# Designing an antibody Fv against a Pseudomonas DUF3077 protein

The target is a DUF3077 domain-containing protein from Pseudomonas.

Target sequence: MTQYIPLNQNPKTVLFINPNAPFPDLHHCAVERLTAVKNLMACLSTTDLKDPDEKHLAHVAQAACLLLQDSCDVLEVMEVRLDKFRD

Starting Fv, numbered sequentially along each chain: VH: QVQLVQSGAEVKKPGASVKVSCKASGYFFFIRNLHWVRQAPGQGLEWMGWIKPFDGETNYAQKVQGRVTMTADTSTSTAYMDLRSLRSDDTAVYYCARGTLYFRLDVWGQGTTVTVSS VL: DIVMTQTPLSLSVTPGQPASISCKSSQSVVLSNGFTFLYWYLQKPGQPPQLLIYEASNRFSGVPDRFSGSGSGTDFTLKISRVEAEDVGIYYCMQAYDEPYTFGQGTKVEIK

Here is the predicted structure of the unmutated complex.
């Protein structure tokens, strides 16, 4: 039985990480989310934002944080697997 | 290097409030839950709850629900635990600890002694 | 709340000898997929707790291999194959399966 890891330190979450996924798949998942955040921030930094709605910026920040949380969780899975292989 | 550095010891009278700070460095403070755990003299560890610094969402242990407020200032990477209506049995060392996916409470602050006496 | 019960509560060990600590939970701390929310901590005198074992059996980074964890469901064990002077302190198990997170009462390990 695969020991899927619940996201967000919450056993009641409906989202899980497959810790036994191939390294390239884990890596792609993390990089894809990091790249999405990077591209979003680059777009915002070059956009002429005049009088932006405070709620819209908060929603963008929330989306970025969710993507970063997921990326960091996937990277932690990769780090744990790498430590086990080095031992 | 991940560090959690807490504010100094406090002496309070029953009925007062205390606010303990926990300054984080060396990681993305923003996206990891920060937990508070206390330890009465000569006793075991008691989990008090957590805060999600990004949006301020909290979850408190029932025993302290209604008396505790946890906050975070993301601009200074500092979390705060405010405990009100202090009683003598709130005398304890208060710890902050970082929450992670696999390790849960992996990095702990040095602890803040709060003494409640008349 | 999930109650965590440790035995023994105190342990005096001759240096170099093994030690074993039991932790029992009042209900399973294991998800249906096998993920185990059981953790072991050491609190050395005058220090905050430090993580030793995560997910019941995995040593945290920097923890000597004389420490090992085992068990499943509701019954868990921490073993120290050869107790050293630096291992003195209070050992706690913790569950993170359900909130509130709860700790065992602690096991004080000392050298005799």
């Amino acid at each position: 039985m695969t020991q899927y890891i619940p996201l967000n330190q919450n056993p009641k979450t409906v989202l899980f990480i497959n810790p036994n996924a191939p390294f390239p798949d884990l890596h792609h998942c993390a990089v894809e989310r990091l790249t999405a955040v990077k591209n979003l921030m680059a777009c915002l930094s070059t956009t002429d934002l005049k009088d932006p709605d405070e709620k819209h910026l908060a929603h963008v920040a929330q989306a970025a944080c969710l993507l970063l949380q997921d990326s960091c969780d996937v990277l932690e899975v990769m780090e744990v697997r790498l430590d086990k292989f080095r031992d | 290097q991940v560090q959690l550095v807490q504010s100094g010891a406090e002496v309070k009278k029953p009925g007062a409030s205390v606010k303990v700070s926990c300054k984080a460095s060396g990681y993305f403070f923003f996206i990891r839950n920060l937990h508070w755990v206390r330890q009465a003299p000569g006793q075991g560890l008691e989990w008090m709850g957590w805060i999600k610094p990004f949006d301020g969402e909290t979850n408190y242990a029932q025993k302290v629900q209604g008396r505790v407020t946890m906050t975070a200032d993301t601009s200074t990477s500092t979390a705060y635990m405010d405990l009100r209506s202090l009683r003598s049995d709130d005398t304890a060392v208060y710890y902050c600890a970082r929450g992670t996916l696999y390790f849960r409470l992996d990095v702990w602050g040095q602890g803040t002694t709060v003494t409640v006496s008349s | 709340d999930i109650v965590m019960t440790q035995t023994p509560l105190s342990l005096s060990v001759t240096p170099g000898q093994p030690a074993s600590i039991s932790c029992k939970s009042s209900q399973s701390v294991v998800l249906s997929n096998g993920f185990t929310f059981l953790y072991w901590y050491l609190q050395k005198p005058g220090q905050p707790p430090q993580l030793l074992i995560y997910e019941a059996s995995n040593r945290f980074s920097g923890v000597p291999d004389r420490f090992s964890g085992s068990g499943s469901g509701t019954d868990f064990t921490l073993k120290i194959s050869r107790v050293e002077a630096e291992d003195v302190g209070i050992y706690y198990c913790m569950q993170a399966y359900d909130e509130p997170y709860t700790f065992g009462q602690g096991t004080k390990v000392e050298i005799k």

All structures and binding effects here are computed, not measured, and may be mistaken.

## Trial 1

Does light-chain G34N/F37V disrupt the binder's association with the target?

Result: Yes, association is predicted to be disrupted. The starting design remains the running best.

In CDR-L1, the backbone of G34 hydrogen-bonds to target Q3, and F37 rests against target P6 and P11. The variant cannot be placed reliably on the target, so its contacts are unknown. Valine may be too small to cover the prolines, or the loop may need glycine's flexibility, but neither replacement is tested alone.

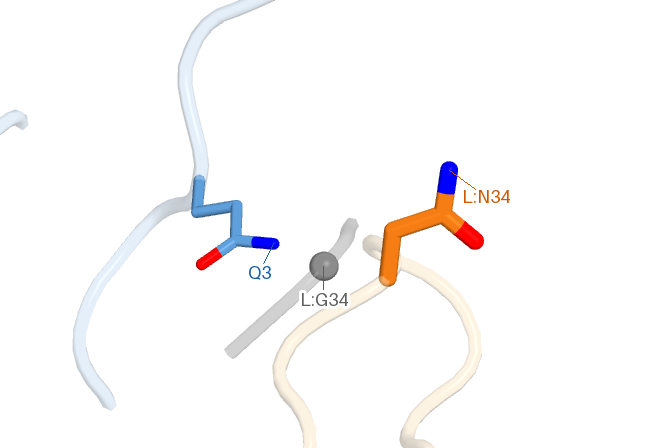
Light-chain G34N near target Q3, with the old side chain in gray, the new one in orange and target residues in blue. In every panel, a dashed line is a polar contact in that particular model; the description keeps to bonds found in a majority of the models.

## Trial 2

Would you rate heavy-chain L34I as positive, negative or null for affinity?

Result: Null, most likely, as modelled. It is not kept.

Neither isomer makes a stable target contact from this CDR-H1 position. Nearby, heavy-chain I31 loses target C65 and Q69, while heavy-chain R32 gains a hydrogen bond to the backbone of target C72. These shifts may offset each other.

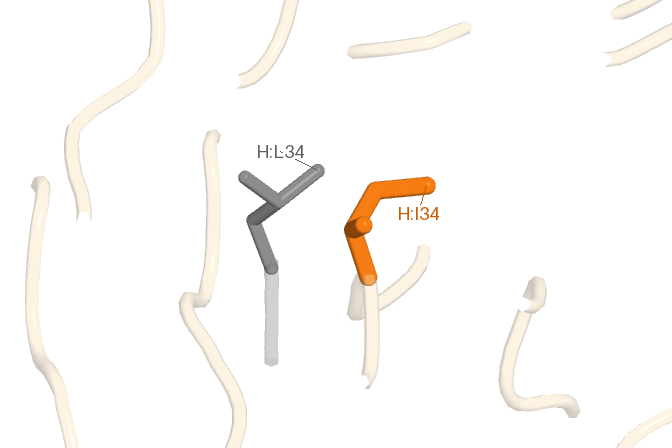
Heavy-chain L34I, with no target residue close enough to draw.

## Trial 3

Say we engineer light-chain N33Q/G34Q into the binder. Gain, loss or no real change in binding?

Result: No real change is predicted, and the running best stands.

The hydrogen bond from light-chain N33 to the backbone of target Y4 passes to the new Q34, which gives up glycine's backbone bond to target Q3. Light-chain L31 also picks up target F16. One CDR-L1 amide seems able to stand in for its neighbor.

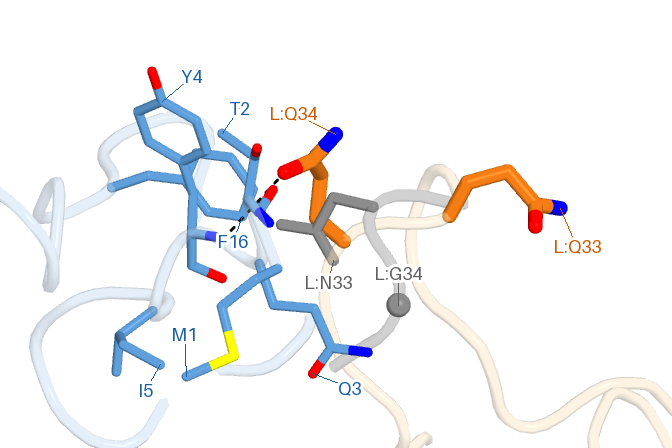
Light-chain N33Q/G34Q beside target M1 through I5 and F16.

## Trial 4

Does heavy-chain Y102M with light-chain N33F do anything to binding at all?

Result: Yes, it weakens predicted binding, so the pair is dropped.

In CDR-H3, Y102 lies against target I5, E76, V77 and V80, and its backbone hydrogen-bonds to E76. Methionine lacks that broad ring, and phenylalanine cannot reproduce the side-chain bond from light-chain N33 to target Y4. Either loss could matter, but the variant yields no dependable bound structure to inspect.

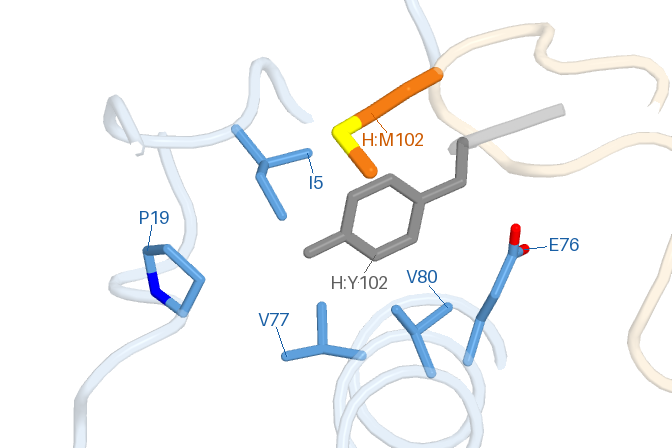
Heavy-chain Y102M among target I5, P19, E76, V77 and V80.

## Trial 5

Does heavy-chain F28E give this binder better affinity than the running best has?

Result: No, about equal computed affinity. It is not carried forward.

F28, in CDR-H1, only grazes target C72, and glutamate finds no lasting partner, so there is probably little to lose. Heavy-chain I31 sheds packing against target C65, L68 and Q69, while heavy-chain F54 gains Q69.

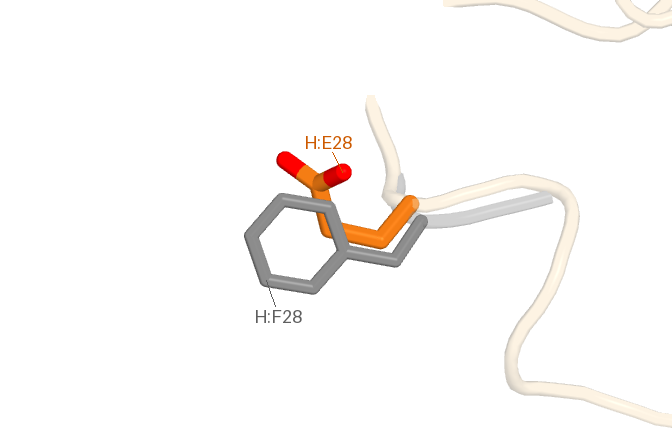
Heavy-chain F28E, with the old binder overlaid on the new pose and no target residue near enough to draw.

## Trial 6

Would heavy-chain G99Q/R104T compromise the binder's hold on the target?

Result: Unlikely; the modelled hold stays about the same, and the pair is set aside.

Both CDR-H3 residues originally meet target Q9, G99 by a backbone hydrogen bond and R104 by packing. Afterward T104 has no stable contact, but Q99 lies against Q9 and the backbone of heavy-chain I31 bonds to it. Keeping target Q9 engaged may explain the even outcome.

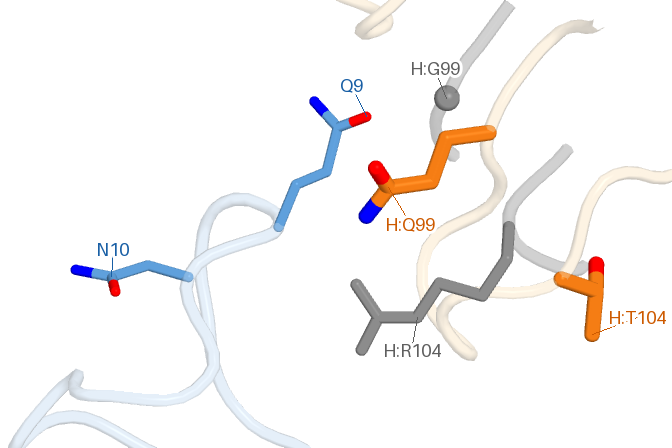
Heavy-chain G99Q/R104T near target Q9 and N10.

## Trial 7

Does heavy-chain R104G with light-chain L31I disrupt association?

Result: No, predicted association is essentially unaffected. Neither replacement is kept.

Heavy-chain G104 only brushes target Q9, where arginine packed. In CDR-L1, I31 retains leucine's contact with target P6 and adds P11, which light-chain Y97 now meets too. Extra nonpolar contact with the prolines may balance the missing arginine.

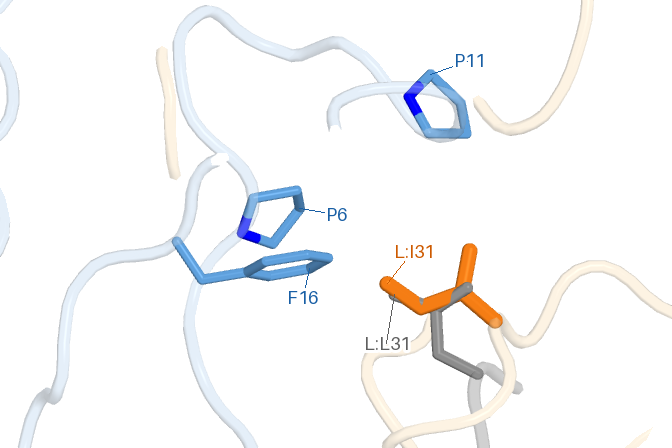
Light-chain L31I beside target P6, P11 and F16.

## Trial 8

Is heavy-chain F28I/F103M positive, negative or null for affinity?

Result: Most likely null, by prediction. The running best is unchanged.

In CDR-H3, F103 leans on the target helix at E76 and V80, whereas methionine merely skims V80. Heavy-chain I28 loses phenylalanine's faint touch on target C72. Apparently neither ring contributes much in this arrangement.

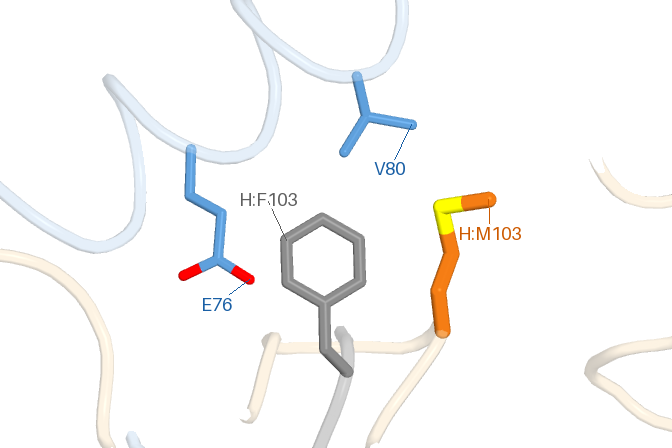
Heavy-chain F103M next to target E76 and V80.

## Trial 9

Suppose we build in heavy-chain R32F. Gain, loss or no real change?

Result: No real change in computed binding, so R32 stays.

This CDR-H1 arginine forms salt bridges with target D73 and E76. Phenylalanine cannot, and only grazes target Q9 and E76. Meanwhile heavy-chain F103 gains packing with target P6, Q9 and N10, which might compensate.

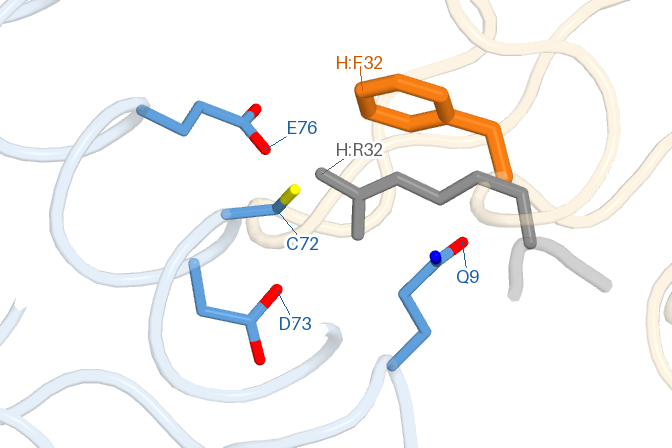
Heavy-chain R32F with target Q9, C72, D73 and E76.

## Trial 10

Does heavy-chain R32L do anything to binding at all?

Result: Not really, it is predicted to be neutral and is not adopted.

Leucine also gives up the salt bridges and scarcely reaches target Q9, while heavy-chain L101 gains packing with target E76. Since both uncharged replacements are tolerated, the bridges probably bring little net benefit. Pairing charges means stripping water from them, which can cancel much of the reward.

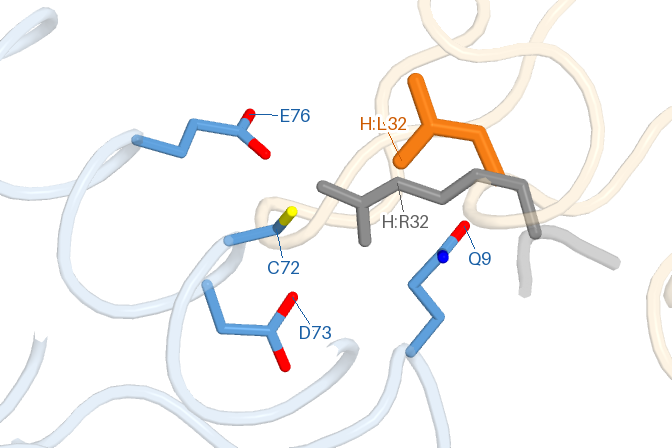
Heavy-chain R32L with target Q9, C72, D73 and E76.

## Trial 11

Does heavy-chain F103Y with light-chain N58D give better affinity than the running best has?

Result: Yes, better predicted affinity. This becomes the running best.

Where heavy-chain F103 lay on target E76 and V80, tyrosine settles along the target loop at I5, P6, Q9, N10 and P11. It hydrogen-bonds to the backbone of P6 and N10, which a phenylalanine side chain cannot do. In CDR-L2, N58 only brushed target K84, while the negatively charged D58 forms a salt bridge with it.

Heavy-chain L101 also gains target I17, though heavy-chain Y102 loses its backbone bond to target E76. Both replacements look chemically useful, and their shares of the gain cannot be separated.

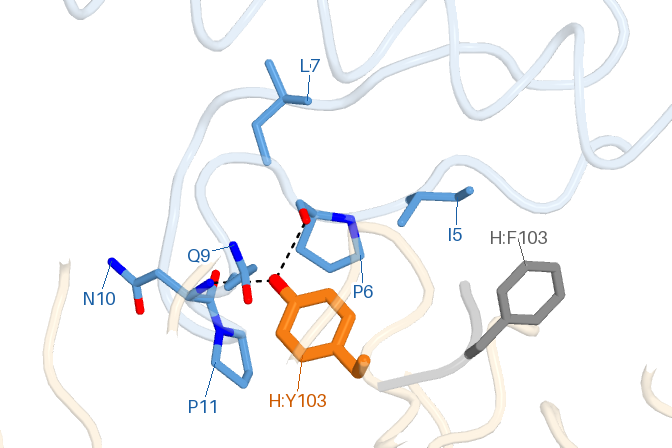
Heavy-chain F103Y against target I5, P6, L7, Q9, N10 and P11, with the old binder overlaid on the new pose.

## Trial 12

Would light-chain Y101R compromise the binder's hold?

Result: Unlikely; the hold is expected to tighten, and R101 joins the running best.

Neither residue makes a stable target contact from this CDR-L3 position. The only addition is packing between light-chain D58 and target K84, so the contacts do not really explain the improvement.

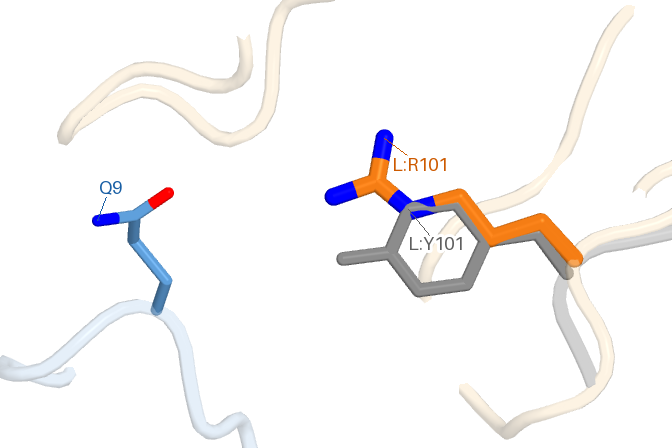
Light-chain Y101R with target Q9.

## Trial 13

Does heavy-chain I31V/T100G disrupt association?

Result: No, modelled association is promoted. Both replacements are carried forward.

In CDR-H1, the smaller V31 still sits against target Q69 and C72, but its backbone hydrogen bond moves from target Q69 to Q9. In CDR-H3, G100 trades threonine's bond to target E76 for a backbone bond to Q9. Heavy-chain R32 swaps a salt bridge with target D73 for one with E79, and heavy-chain R104 loses one with target E76.

Smaller side chains may let both loops fit more closely around target Q9, although neither replacement can be credited alone.

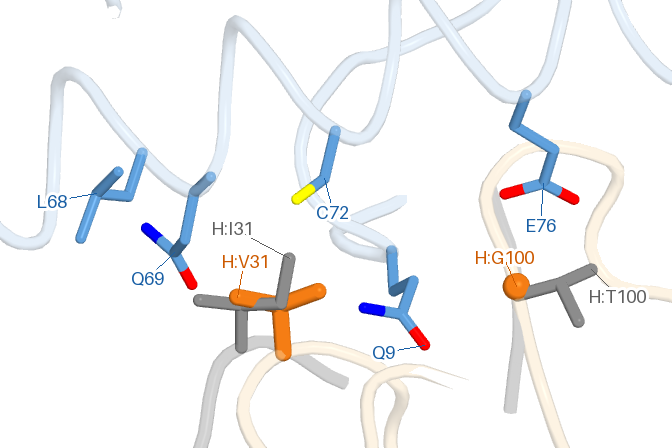
Heavy-chain I31V/T100G among target Q9, L68, Q69, C72 and E76.

## Trial 14

How would you rate heavy-chain K52T/Y103L for affinity: positive, negative or null?

Result: Negative, most likely, and by a large predicted margin. The pair is rejected.

Heavy-chain L103 still lies along the target loop but loses target I5 and the hydrogen bonds to the P6 and N10 backbone. In CDR-H2, T52 gives up lysine's glancing contacts with target N8, Q9 and Q69. Heavy-chain L101 also leaves target L7, I17 and D73 while gaining V77. Losing tyrosine's ring and hydroxyl is a plausible cause, though K52T may contribute.

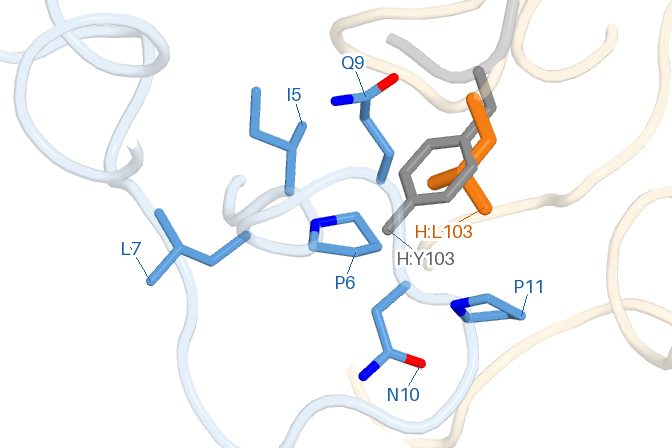
Heavy-chain Y103L against target I5, P6, L7, Q9, N10 and P11.

## Trial 15

Say we introduce heavy-chain Y103R with light-chain Y54F. Gain, loss or no real change?

Result: A predicted loss, leaving the running best in place.

Arginine can donate hydrogen bonds, yet heavy-chain R103 reproduces none of tyrosine's and only skims target P6, N10 and P11. In the light-chain framework, F54 rests on target V80, where Y54 grazed V80 and K84. Light-chain F37 loses target P11, and light-chain D98 loses its salt bridge with target K12. A poorer fit to the target loop probably outweighs the new packing, though neither replacement is isolated.

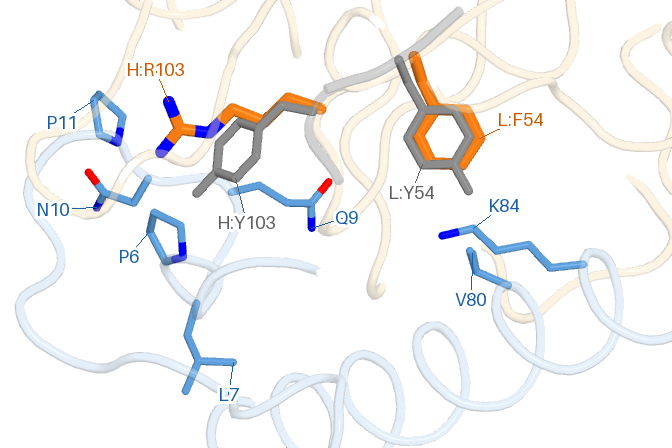
Heavy-chain Y103R and light-chain Y54F with target P6, L7, Q9, N10, P11, V80 and K84.

## The overall best design

The design from trial 13 is the best, combining heavy-chain I31V/T100G/F103Y with light-chain N58D/Y101R. It is predicted to bind far better than the start, and its interface is modelled with confidence.

Final sequence: VH: QVQLVQSGAEVKKPGASVKVSCKASGYFFFVRNLHWVRQAPGQGLEWMGWIKPFDGETNYAQKVQGRVTMTADTSTSTAYMDLRSLRSDDTAVYYCARGGLYYRLDVWGQGTTVTVSS VL: DIVMTQTPLSLSVTPGQPASISCKSSQSVVLSNGFTFLYWYLQKPGQPPQLLIYEASDRFSGVPDRFSGSGSGTDFTLKISRVEAEDVGIYYCMQAYDEPRTFGQGTKVEIK

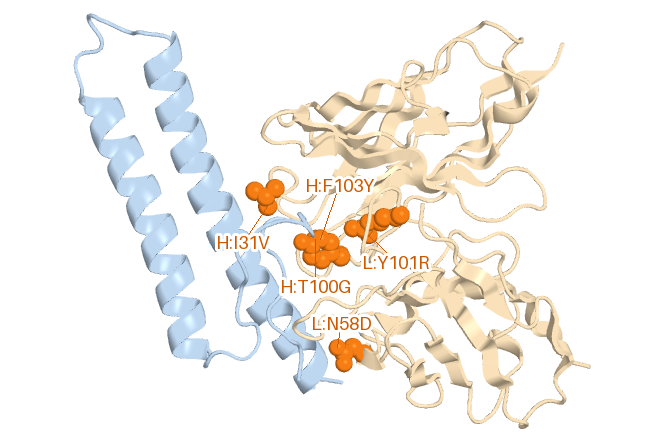
The whole final complex, with the target in pale blue, the binder in pale orange and side chains that differ from the start as orange spheres.

## What this target wants from a binder

The predictions favor a binder that holds both the target's N-terminal loop and its helical surface from C65 to K84. CDR-H3 spans them with nonpolar L101 and aromatic Y102. At heavy-chain 103, the favored designs carry tyrosine, with a ring to cover the target loop and a hydroxyl to bond to its backbone. They also have small residues at heavy-chain 31 and 100, whose backbones bond to target Q9.

On the light chain, the predictions favor keeping aromatic F37 against target P6 and P11, an amide near the backbone of target Y4, and acidic D58 and D98 opposite target K84 and K12. Light-chain R101 helps for reasons the contacts leave open. Heavy-chain 28, 32, 34 and 104 tolerate the replacements tried in the starting design, with no predicted gain.

The changes to avoid are those that remove a well-packed ring at heavy-chain Y102, heavy-chain Y103 or light-chain F37. Every predicted loss includes one of these, although always alongside a second replacement.